Edits to a minibinder for a plant TIR domain

The target was a TIR domain-containing protein from Pentapetalae, a large group of flowering plants; the sequence used may represent a single domain of it. The binding site combined a helical stretch, running from target Phe44 to Arg55, with strand residues that included Val87 and the run from Phe119 to Tyr123. Loops bordered it, carrying Asp30, Trp84, Tyr124 and the segment around Trp171.

Target sequence: MVRFDSETSSSSSSSPSLFSPSSTSRGKYDVFLSFRGEDTRQNFTDHLYAAFKRRGIITFRDDEKLETGEAIAPELFKAIHESWCSVIVLSDGYCFSSWCLEELSEIIQQKNAKGHNVFPIFYYVDPSDLRKQTGKVQEAFLKHEKNFEDNKEKTQRWRSALTQVANIKGWHLSNR

The starting design was a helical minibinder of 70 residues that met this site with its second and third helices.

Starting binder sequence: EESEEEYEELQELLEELEESSDASPEHLSYVFHLIVELIEKGVSDEEIDELLDKYVDLFIEFMRKAREER

A model of the two together, with the target as the first chain:
């Protein structure tokens, strides 16, 4: 499973952990791929996922779990934790999915807590709209804040995660 | 001028970035945007796979360097 076990960690699949009781056997991922399946999955994310696989990058893609209607499971949070980085495809519809926003919030929490690497891909969205929650992002949040009016802390956490991901350098469009 | 010209230009950019081994996050973001534009213009699946293979190679090198700095 893991091809890059040059680290001193005992989490490699064939080496026993000296101390860790959390040998969960989930394996380690190089990339956690976060995206909204309805927006991009058909061609783009399939091609991107296949390219990672062709190059030996162990990639978690949660599109099938989402399509089966499963709730965000502890396995999802573990997959993020056990991934070296997250690649996040931020599309127009991403912010309309409470599932995606919970996923984003966990990714950002792990970035802040332990330096989890985050690579946002701004898929035809303006990072300033994500940062300020304006435009279509504001539409999404008006809907979320109505739907979750009894849990304002949740929607505030989602807004904070979006602002933070939009401030990460590097993976944004030059002509938008 | 169409998508074929854009495809060839992007191939050249990817090759230049690979040779320099100096791709930045801004380069990766720009190249990725160009690939997405080509996909939406309907280039072939084979062309998409070729572009993404080169892109992922750049991404892997960026990851490797970042891991060494941790």
């Amino acid at each position: 499973m893991v091809r890059f076990d040059s680290e001193t960690s005992s989490s490699s699949s064939s080496s026993p952990s000296l101390f860790s009781p959390s040998s969960t056997s989930r394996g380690k991922y190089d990339v956690f791929l976060s995206f909204r399946g309805e927006d991009t999955r058909q061609n783009f994310t399939d091609h991107l996922y296949a390219a990672f696989k062709r190059r030996g990058i162990i990639t978690f893609r949660d599109d099938e779990k989402l399509e089966t209607g499963e709730a965000i499971a502890p396995e999802l949070f573990k997959a993020i934790h056990e991934s070296w980085c997250s690649v996040i495809v931020l599309s127009d519809g991403y912010c309309f999915s409470s599932w995606c926003l919970e996923e984003l919030s966990e990714i950002i929490q792990q970035k802040n807590a332990k330096g989890h690497n985050v690579f946002p891909i701004f898929y035809y969205v303006d990072p300033s709209d994500l940062r300020k929650q304006t435009g279509k992002v504001q539409e999404a949040f008006l809907k979320h804040e109505k739907n979750f009016e009894d849990n304002k802390e949740k929607t505030q956490r989602w807004r904070s995660a979006l602002t933070q991901v939009a401030n990460i350098k590097g993976w944004h469009l030059s002509n938008r | 001028e169409e998508s074929e010209e854009e495809y060839e230009e992007l191939q050249e950019l990817l090759e230049e970035l690979e040779e320099s081994s100096d791709a930045s996050p801004e380069h990766l973001s720009y190249v990725f945007h160009l690939i997405v534009e080509l996909i939406e213009k309907g280039v072939s699946d084979e062309e998409i796979d070729e572009l993404l293979d080169k892109y992922v190679d750049l991404f892997i090198e960026f990851m490797r360097k970042a891991r060494e700095e941790r």

All structures and outcomes here came from computational prediction, not measurement, and real binding may differ. At each step, one or more edits were made to the template, meaning the most favorable design up to that point, and the result was compared with it. Edits always refer to binder residues.

Step 1. The expected effect of p.Ala66Leu was that binding became neither stronger nor weaker. Binder Ala66, late in the third helix, had rested against target Trp84. The leucine gave up that contact and only grazed target Phe119. A larger hydrocarbon side chain helps when it finds a surface to bury, and this one apparently found little. The template was unchanged.

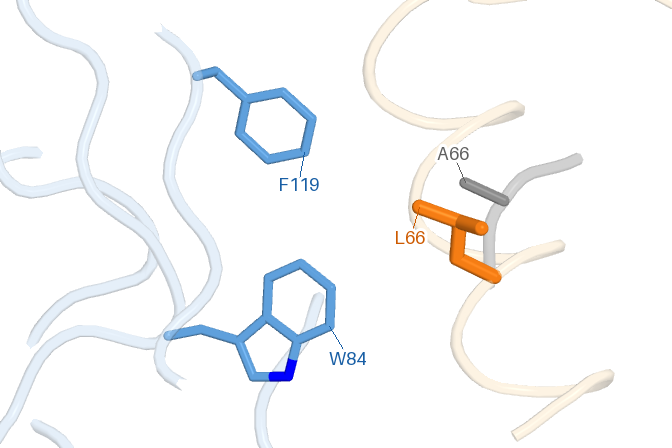
The p.Ala66Leu edit beside target Trp84 and Phe119, with the old side chain in gray, the new one in orange and target residues in blue. Each close-up shows one of several predicted models, with close polar atoms joined by dashes; the description keeps to bonds found in a majority of the models.

Step 2. With p.Asp53Gln, the binder's predicted hold on the target was looser. Binder Asp53, in the third helix, had formed a salt bridge with target Arg54 and lain against Arg55, whereas the neutral glutamine merely brushed these arginines. The binder also moved, making new contacts with target Phe44, Trp84 and Cys85 but losing others, including the hydrogen bond from binder Ser29 to the backbone of target His172. Removing a negative charge beside a positive patch was a plausible cause of the decline. The edit was dropped.

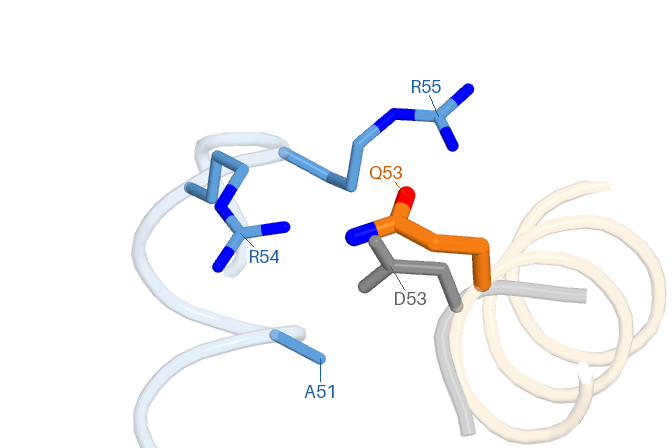
The p.Asp53Gln edit with target Ala51, Arg54 and Arg55.

Step 3. For p.Pro25Val, the computed consequence was that binding held. Binder Pro25, near the start of the second helix, had made only glancing contact with target Lys169, Gly170 and Trp171. Valine was similarly marginal, skimming target Phe119, Lys169 and Gly170, although binder Phe32 now reached target Leu48. The position seemed too peripheral for this exchange to matter, and the template was retained.

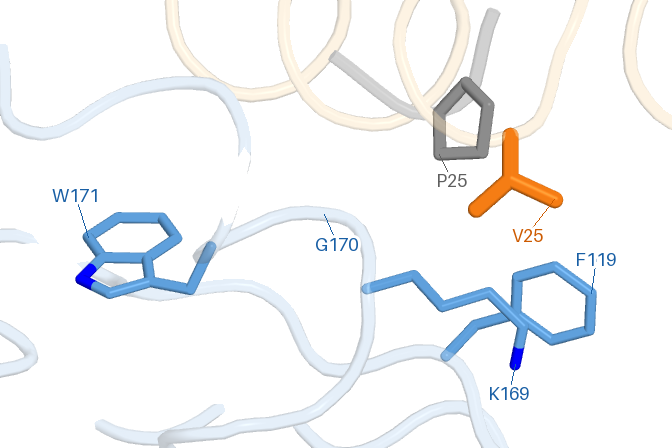
The p.Pro25Val edit with target Phe119, Lys169, Gly170 and Trp171.

Step 4. The interface bearing p.Val36Ala was likely on a par with that of the template. Binder Val36, in the second helix, had sat among target Phe44, Tyr123 and Tyr124, and alanine still reached the first two. As the binder resettled, its Phe32 met target Leu48 and its Asp53 lost contact with target Arg55. That adjustment may have offset the smaller side chain. The edit was not carried forward.

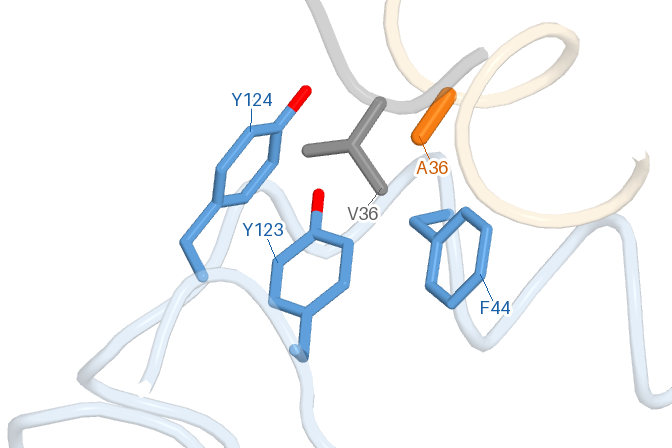
The p.Val36Ala edit with target Phe44, Tyr123 and Tyr124.

Step 5. Following p.Asp53Glu and p.Phe59Ser together, the modelled complex showed severely impaired binding. In the template, binder Asp53 paired with target Arg54, while binder Phe59, also in the third helix, nestled among target Phe52, Val87, Phe119 and Trp171. The variant could not be placed reliably on the target, so its contacts were unknown. Glutamate preserves the charge of aspartate, whereas serine replaces a large nonpolar ring with a small polar group. That made position 59 the chemical suspect, but this step could not separate the edits. Both were discarded.

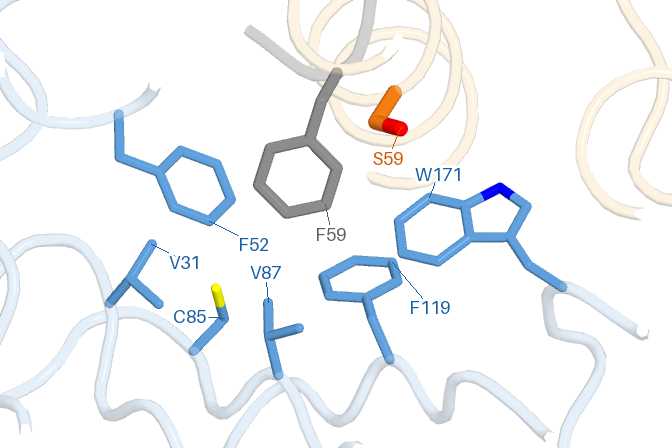
The p.Phe59Ser edit with target Val31, Phe52, Cys85, Val87, Phe119 and Trp171.

Step 6. The combination of p.Glu37Ala and p.Glu40Gly was expected to leave binding strength much as it was. Position 37, in the binder's second helix, had no consistent partner on the target before or after. Binder Glu40 had leaned on target Tyr124, which glycine scarcely reached. The binder shifted, so that its Val36 also left Tyr124, while its Phe59 and Met63 picked up target Val31 and Asp30, respectively. Contact with Tyr124 thus seemed dispensable in this template, or else was compensated at the other end. Neither edit was kept.

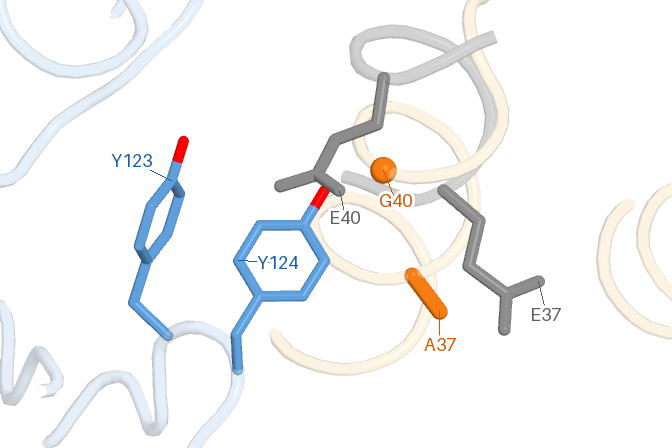
The p.Glu37Ala and p.Glu40Gly edits with target Tyr123 and Tyr124.

Step 7. The edit p.Leu28Tyr loosened the binder's modelled grip. Binder Leu28, early in the second helix, had been seated against target Trp171, but the tyrosine made only faint contact with it. Aromatic rings can associate well when their geometry permits. Here the longer, more rigid side chain probably fitted the available space less well than leucine. The template stayed as it was.

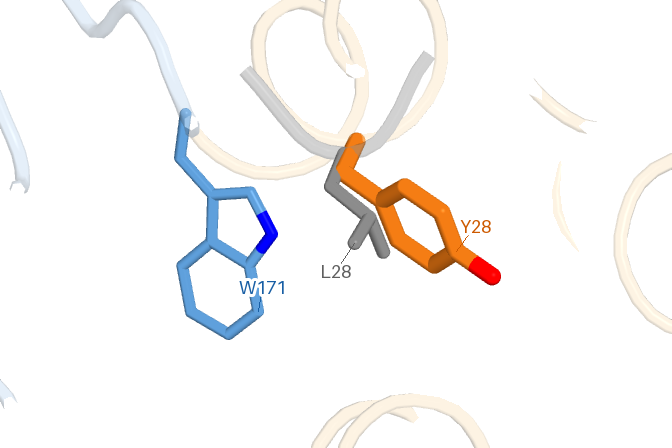
The p.Leu28Tyr edit with target Trp171, the old binder being overlaid on the new pose.

Step 8. When p.Phe59Lys was made, binding was predicted to worsen. The phenylalanine had occupied the nonpolar cluster of target Phe52, Val87, Phe119 and Trp171. Lysine found no lasting contact with the target, and the binder adopted a different pose. Burying a charge among hydrocarbon side chains is costly, so this single edit, consistent with the serine variant of step 5, suggested that position 59 needed a large hydrophobic residue. Phe59 was retained.

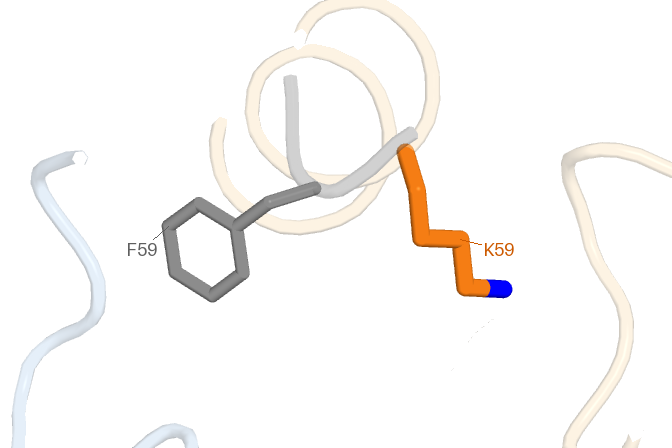
The p.Phe59Lys edit, with the old binder overlaid on the new pose and no target residue near enough to be drawn.

Step 9. With p.Ser29Ile, the interface was likely better than that of the template. Binder Ser29, in the second helix, had touched target Trp171 and hydrogen-bonded to the backbone of target Gly170, Trp171 and His172. Isoleucine gave up those bonds and lay against target Phe119, Pro120 and Gly170. The binder moved as well, bringing its Leu28 onto target Phe119, its Tyr30 onto Trp171 and its Phe32 onto Leu48. Hydrogen bonds at an interface partly replace bonds to water, and the wider nonpolar fit was probably worth more. This design became the template.

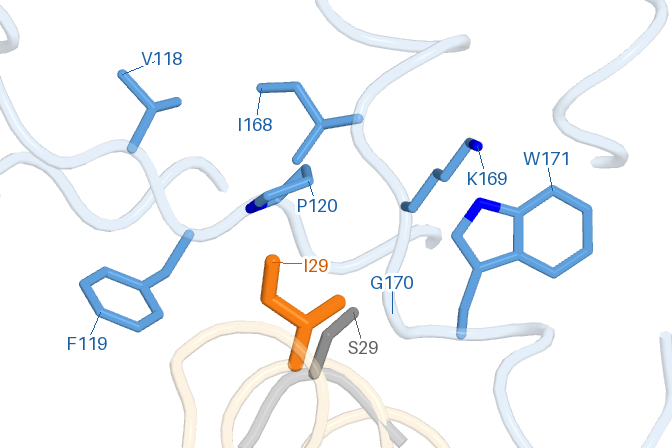
The p.Ser29Ile edit with target residues including Phe119, Pro120, Gly170 and Trp171, the old binder being overlaid on the new pose.

Step 10. After p.Tyr30Glu, the complex showed poorer predicted binding. Binder Tyr30, next to the new isoleucine, had rested on target Trp171. Glutamate lay against target Leu173 instead, and farther along the helix binder Ile39 lost touch with target Gln42. A carboxylate with no positive partner was presumably a poorer neighbor than an aromatic ring for these nonpolar loop residues. The edit was set aside.

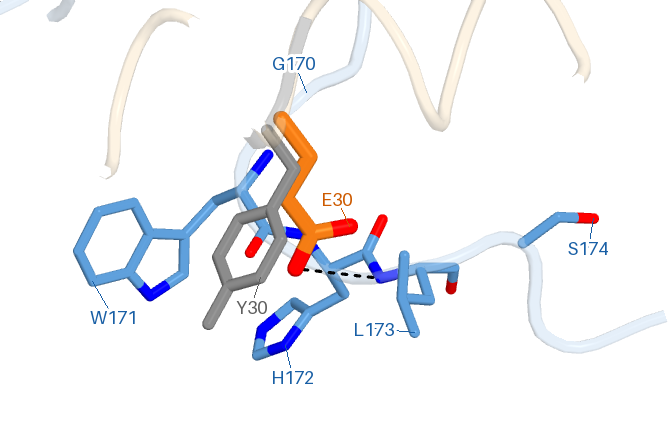
The p.Tyr30Glu edit beside the target segment from Gly170 to Ser174, including Trp171 and Leu173.

Step 11. The computed result of p.Met63Arg was binding of about equal strength. Binder Met63, in the third helix, had contacted target Phe19, Asp30 and Trp84. Arginine stayed against Trp84 and formed a salt bridge with Asp30, but left Phe19. Binder Phe59 gained contact with target Trp84 as binder Arg67 lost it, and binder Tyr30 parted from target Trp171. The new ion pair may simply have balanced what was surrendered, and methionine remained in the template.

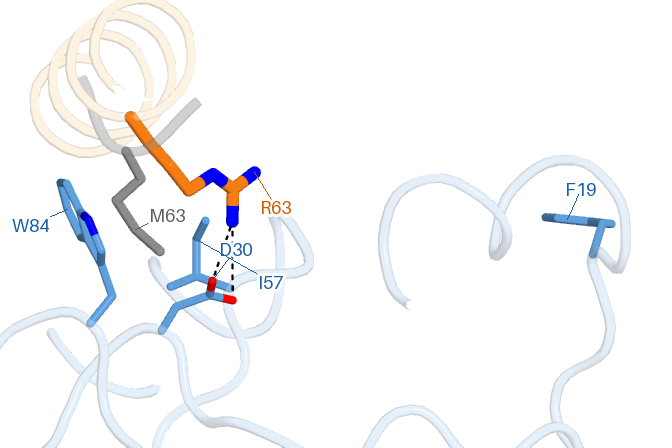
The p.Met63Arg edit with target Phe19, Asp30, Ile57 and Trp84.

Step 12. With p.Ala66Asp, the binder's computed hold on the target was tighter. Like the alanine, aspartate lay against target Trp84, but it also formed a hydrogen bond to that residue. Nearby, binder Phe59 came into contact with Trp84 and binder Arg67 moved off it. Leucine at this position had brought no predicted benefit on the earlier template, which suggested that the spot rewarded a well-placed polar group more than added bulk. The edit was carried forward, joining Ile29 in the template.

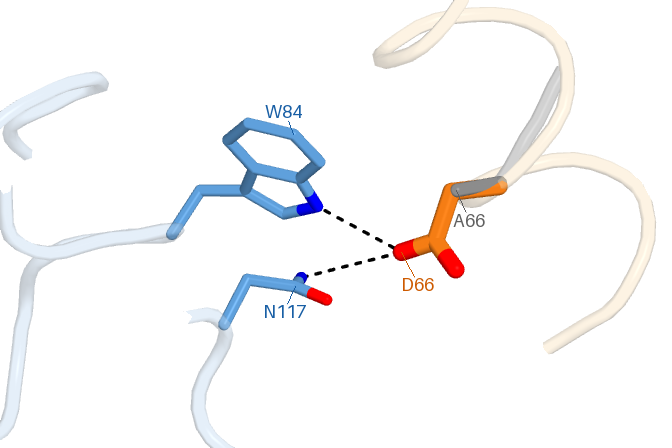
The p.Ala66Asp edit with target Trp84 and Asn117.

Step 13. For p.His33Asn and p.Ile39Tyr, both in the second helix, the modelled consequence was that binding improved. Binder His33 had rested against target Phe122, whereas asparagine hydrogen-bonded to the backbone of target Pro120 and Phe122. An amide suits an exposed strand edge because it can both donate and accept. Binder Ile39 had touched target Gln42 and Phe44; tyrosine spread across target Asn43, Phe44 and Tyr123 and hydrogen-bonded to the backbone of Phe44. Around them, binder Phe32 reached target Phe119, binder Val36 reached target Ile121, and binder Glu40 bonded to the backbone of target Tyr124. These gains apparently outweighed the loss of binder Ile48's contact with target His47 and of binder Asp49's salt bridge with target Arg54. The credit could not be divided between the edits, and both entered the template.

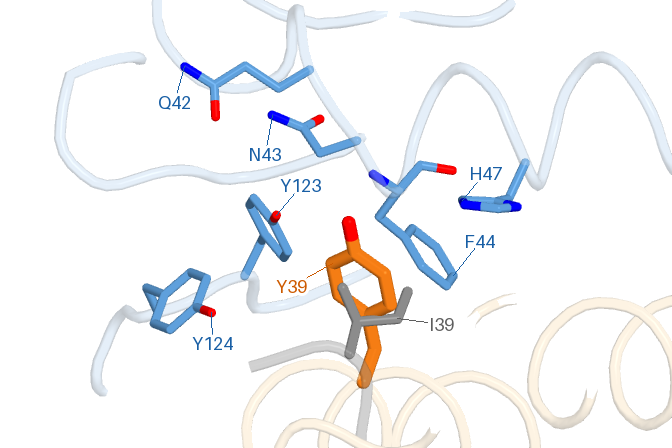
The p.Ile39Tyr edit with target residues including Gln42, Asn43, Phe44 and Tyr123.

Step 14. The interface carrying p.Asp53Glu and p.Asp57Tyr was likely far worse than that of the template. Binder Asp53 and Asp57, a turn apart in the third helix, had formed salt bridges with target Arg54 and Arg55, respectively. Glu53 now bridged both arginines, Tyr57 hardly reached Arg55, and binder Phe32 gained contact with target Phe44. Losing the charge at position 57 may have hurt, but the contacts did not explain so large a decline. Glu53 had also been present in step 5 and was never tested alone, so it could not be cleared. Both edits were dropped.

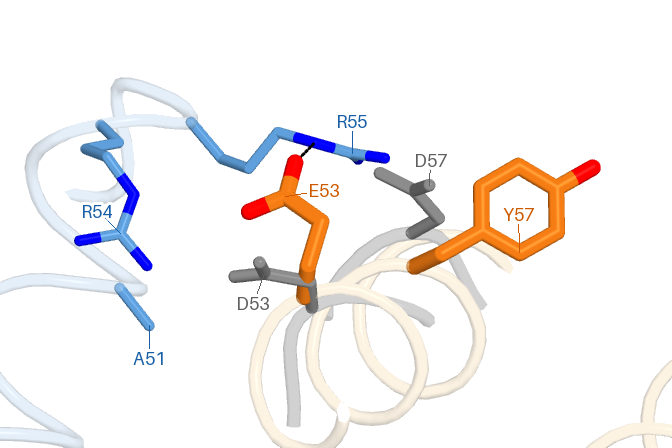
The p.Asp53Glu and p.Asp57Tyr edits with target Ala51, Arg54 and Arg55.

Step 15. Following p.Glu1Met, the complex showed essentially unchanged binding in the model. This residue lay in the loop at the binder's amino terminus and had no persistent contact with the target in either form. Its charge presumably mattered little away from the interface, and the template was left alone.

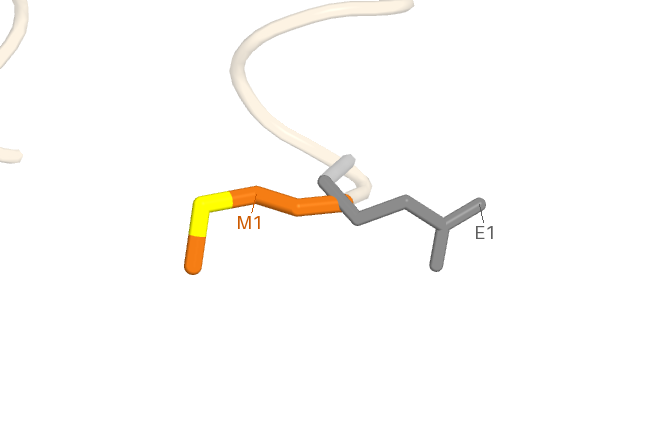
The p.Glu1Met edit, with no target residue near enough to be drawn.

Step 16. The effect of p.Ile35Phe together with p.Ile60Leu was predicted to be weaker binding. At binder position 35, in the second helix, both side chains met target Phe44. In the third helix, binder Ile60 had contacted target Arg55 and Ile57, and leucine kept only the latter. Binder Val36 moved from target Ile121 to Tyr124, binder Tyr39 exchanged target Tyr123 for His47, and binder Val56 reached target Ile57. The bond from binder Glu40 to the backbone of target Tyr124 disappeared. The altered shapes may have unsettled a close fit, though neither edit could be blamed alone. Neither was adopted.

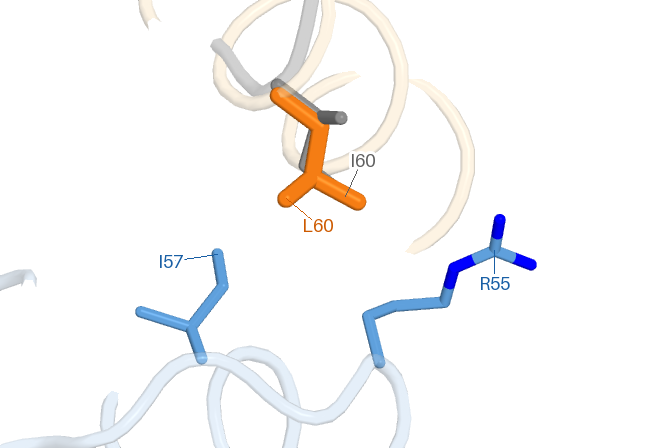
The p.Ile60Leu edit with target Arg55 and Ile57.

Step 17. With p.Val56Thr, the predicted hold was neither tighter nor looser. Binder Val56, in the third helix, had sat against target Ala51, Phe52 and Arg55. Threonine kept the last two and traded Ala51 for target Ile57, which binder Phe59 now also reached, while binder Asp53 lost its contact with target Arg55. Threonine has nearly the same branched shape as valine, which probably explained the tolerance. Valine stayed in the template.

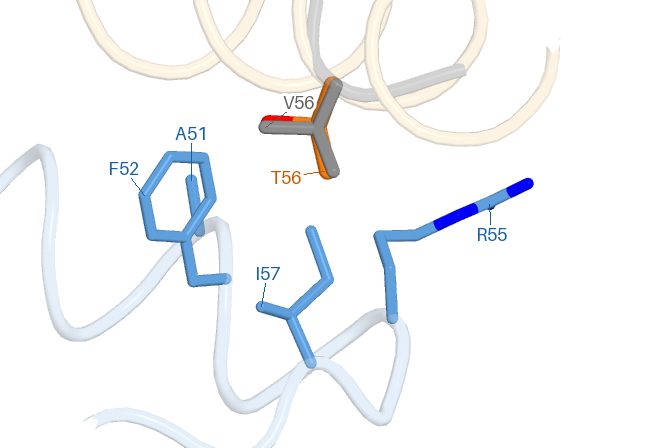
The p.Val56Thr edit with target Ala51, Phe52, Arg55 and Ile57.

Step 18. For p.Tyr39His, the computed consequence was that binding worsened. Histidine still contacted target Asn43 and Phe44, but it lacked the tyrosine's contact with target Tyr123 and its hydrogen bond to the Phe44 backbone. Binder Glu40 again lost its bond to the backbone of target Tyr124. The smaller ring was probably too short to do the tyrosine's work. This supported a role for Tyr39, without showing how much of the gain in step 13 it had supplied. The edit was discarded.

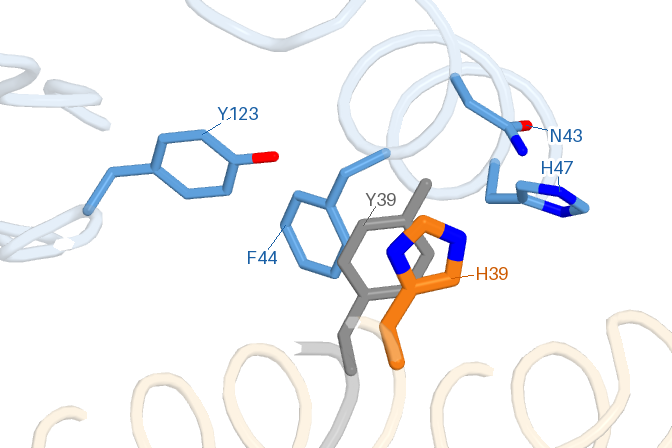
The p.Tyr39His edit with target Asn43, Phe44, His47 and Tyr123.

The best design overall was the template established in step 13, carrying p.Ser29Ile, p.His33Asn, p.Ile39Tyr and p.Ala66Asp. It was predicted to bind far better than the starting design, and its interface was modelled with confidence.

Final binder sequence: EESEEEYEELQELLEELEESSDASPEHLIYVFNLIVELYEKGVSDEEIDELLDKYVDLFIEFMRKDREER

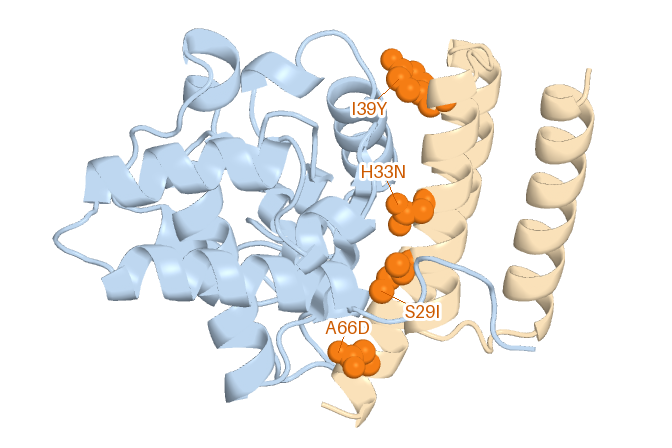
The whole final complex, with the target in pale blue, the binder in pale orange and the side chains that differ from the start as orange spheres.

The predictions favored a nonpolar center for this interface. Binder Phe59 supplied a large ring, finally lodged among target Val31, Phe52, Trp84, Cys85 and Phe119. Ile29 provided a branched hydrocarbon against target Phe119 and Pro120, supported by binder Leu28 and Phe32. Around this center, the favored design placed hydrogen bonds with binder Asn33 on the backbone of target Pro120 and Phe122, Tyr39 on the backbone of target Phe44, and Asp66 on target Trp84 and Asn117. It also kept binder Asp53 and Asp57 opposite target Arg54 and Arg55.

The predictions argued against lysine at binder position 59, glutamate at 30, glutamine at 53, tyrosine at 28 and histidine at 39. They also disfavored Glu53 combined with either Ser59 or Tyr57, and Phe35 combined with Leu60, without resolving individual blame. Binder positions 1, 25, 36, 37, 40, 56 and 63 accepted the substitutions tried, on the templates then in use, with no clear predicted gain.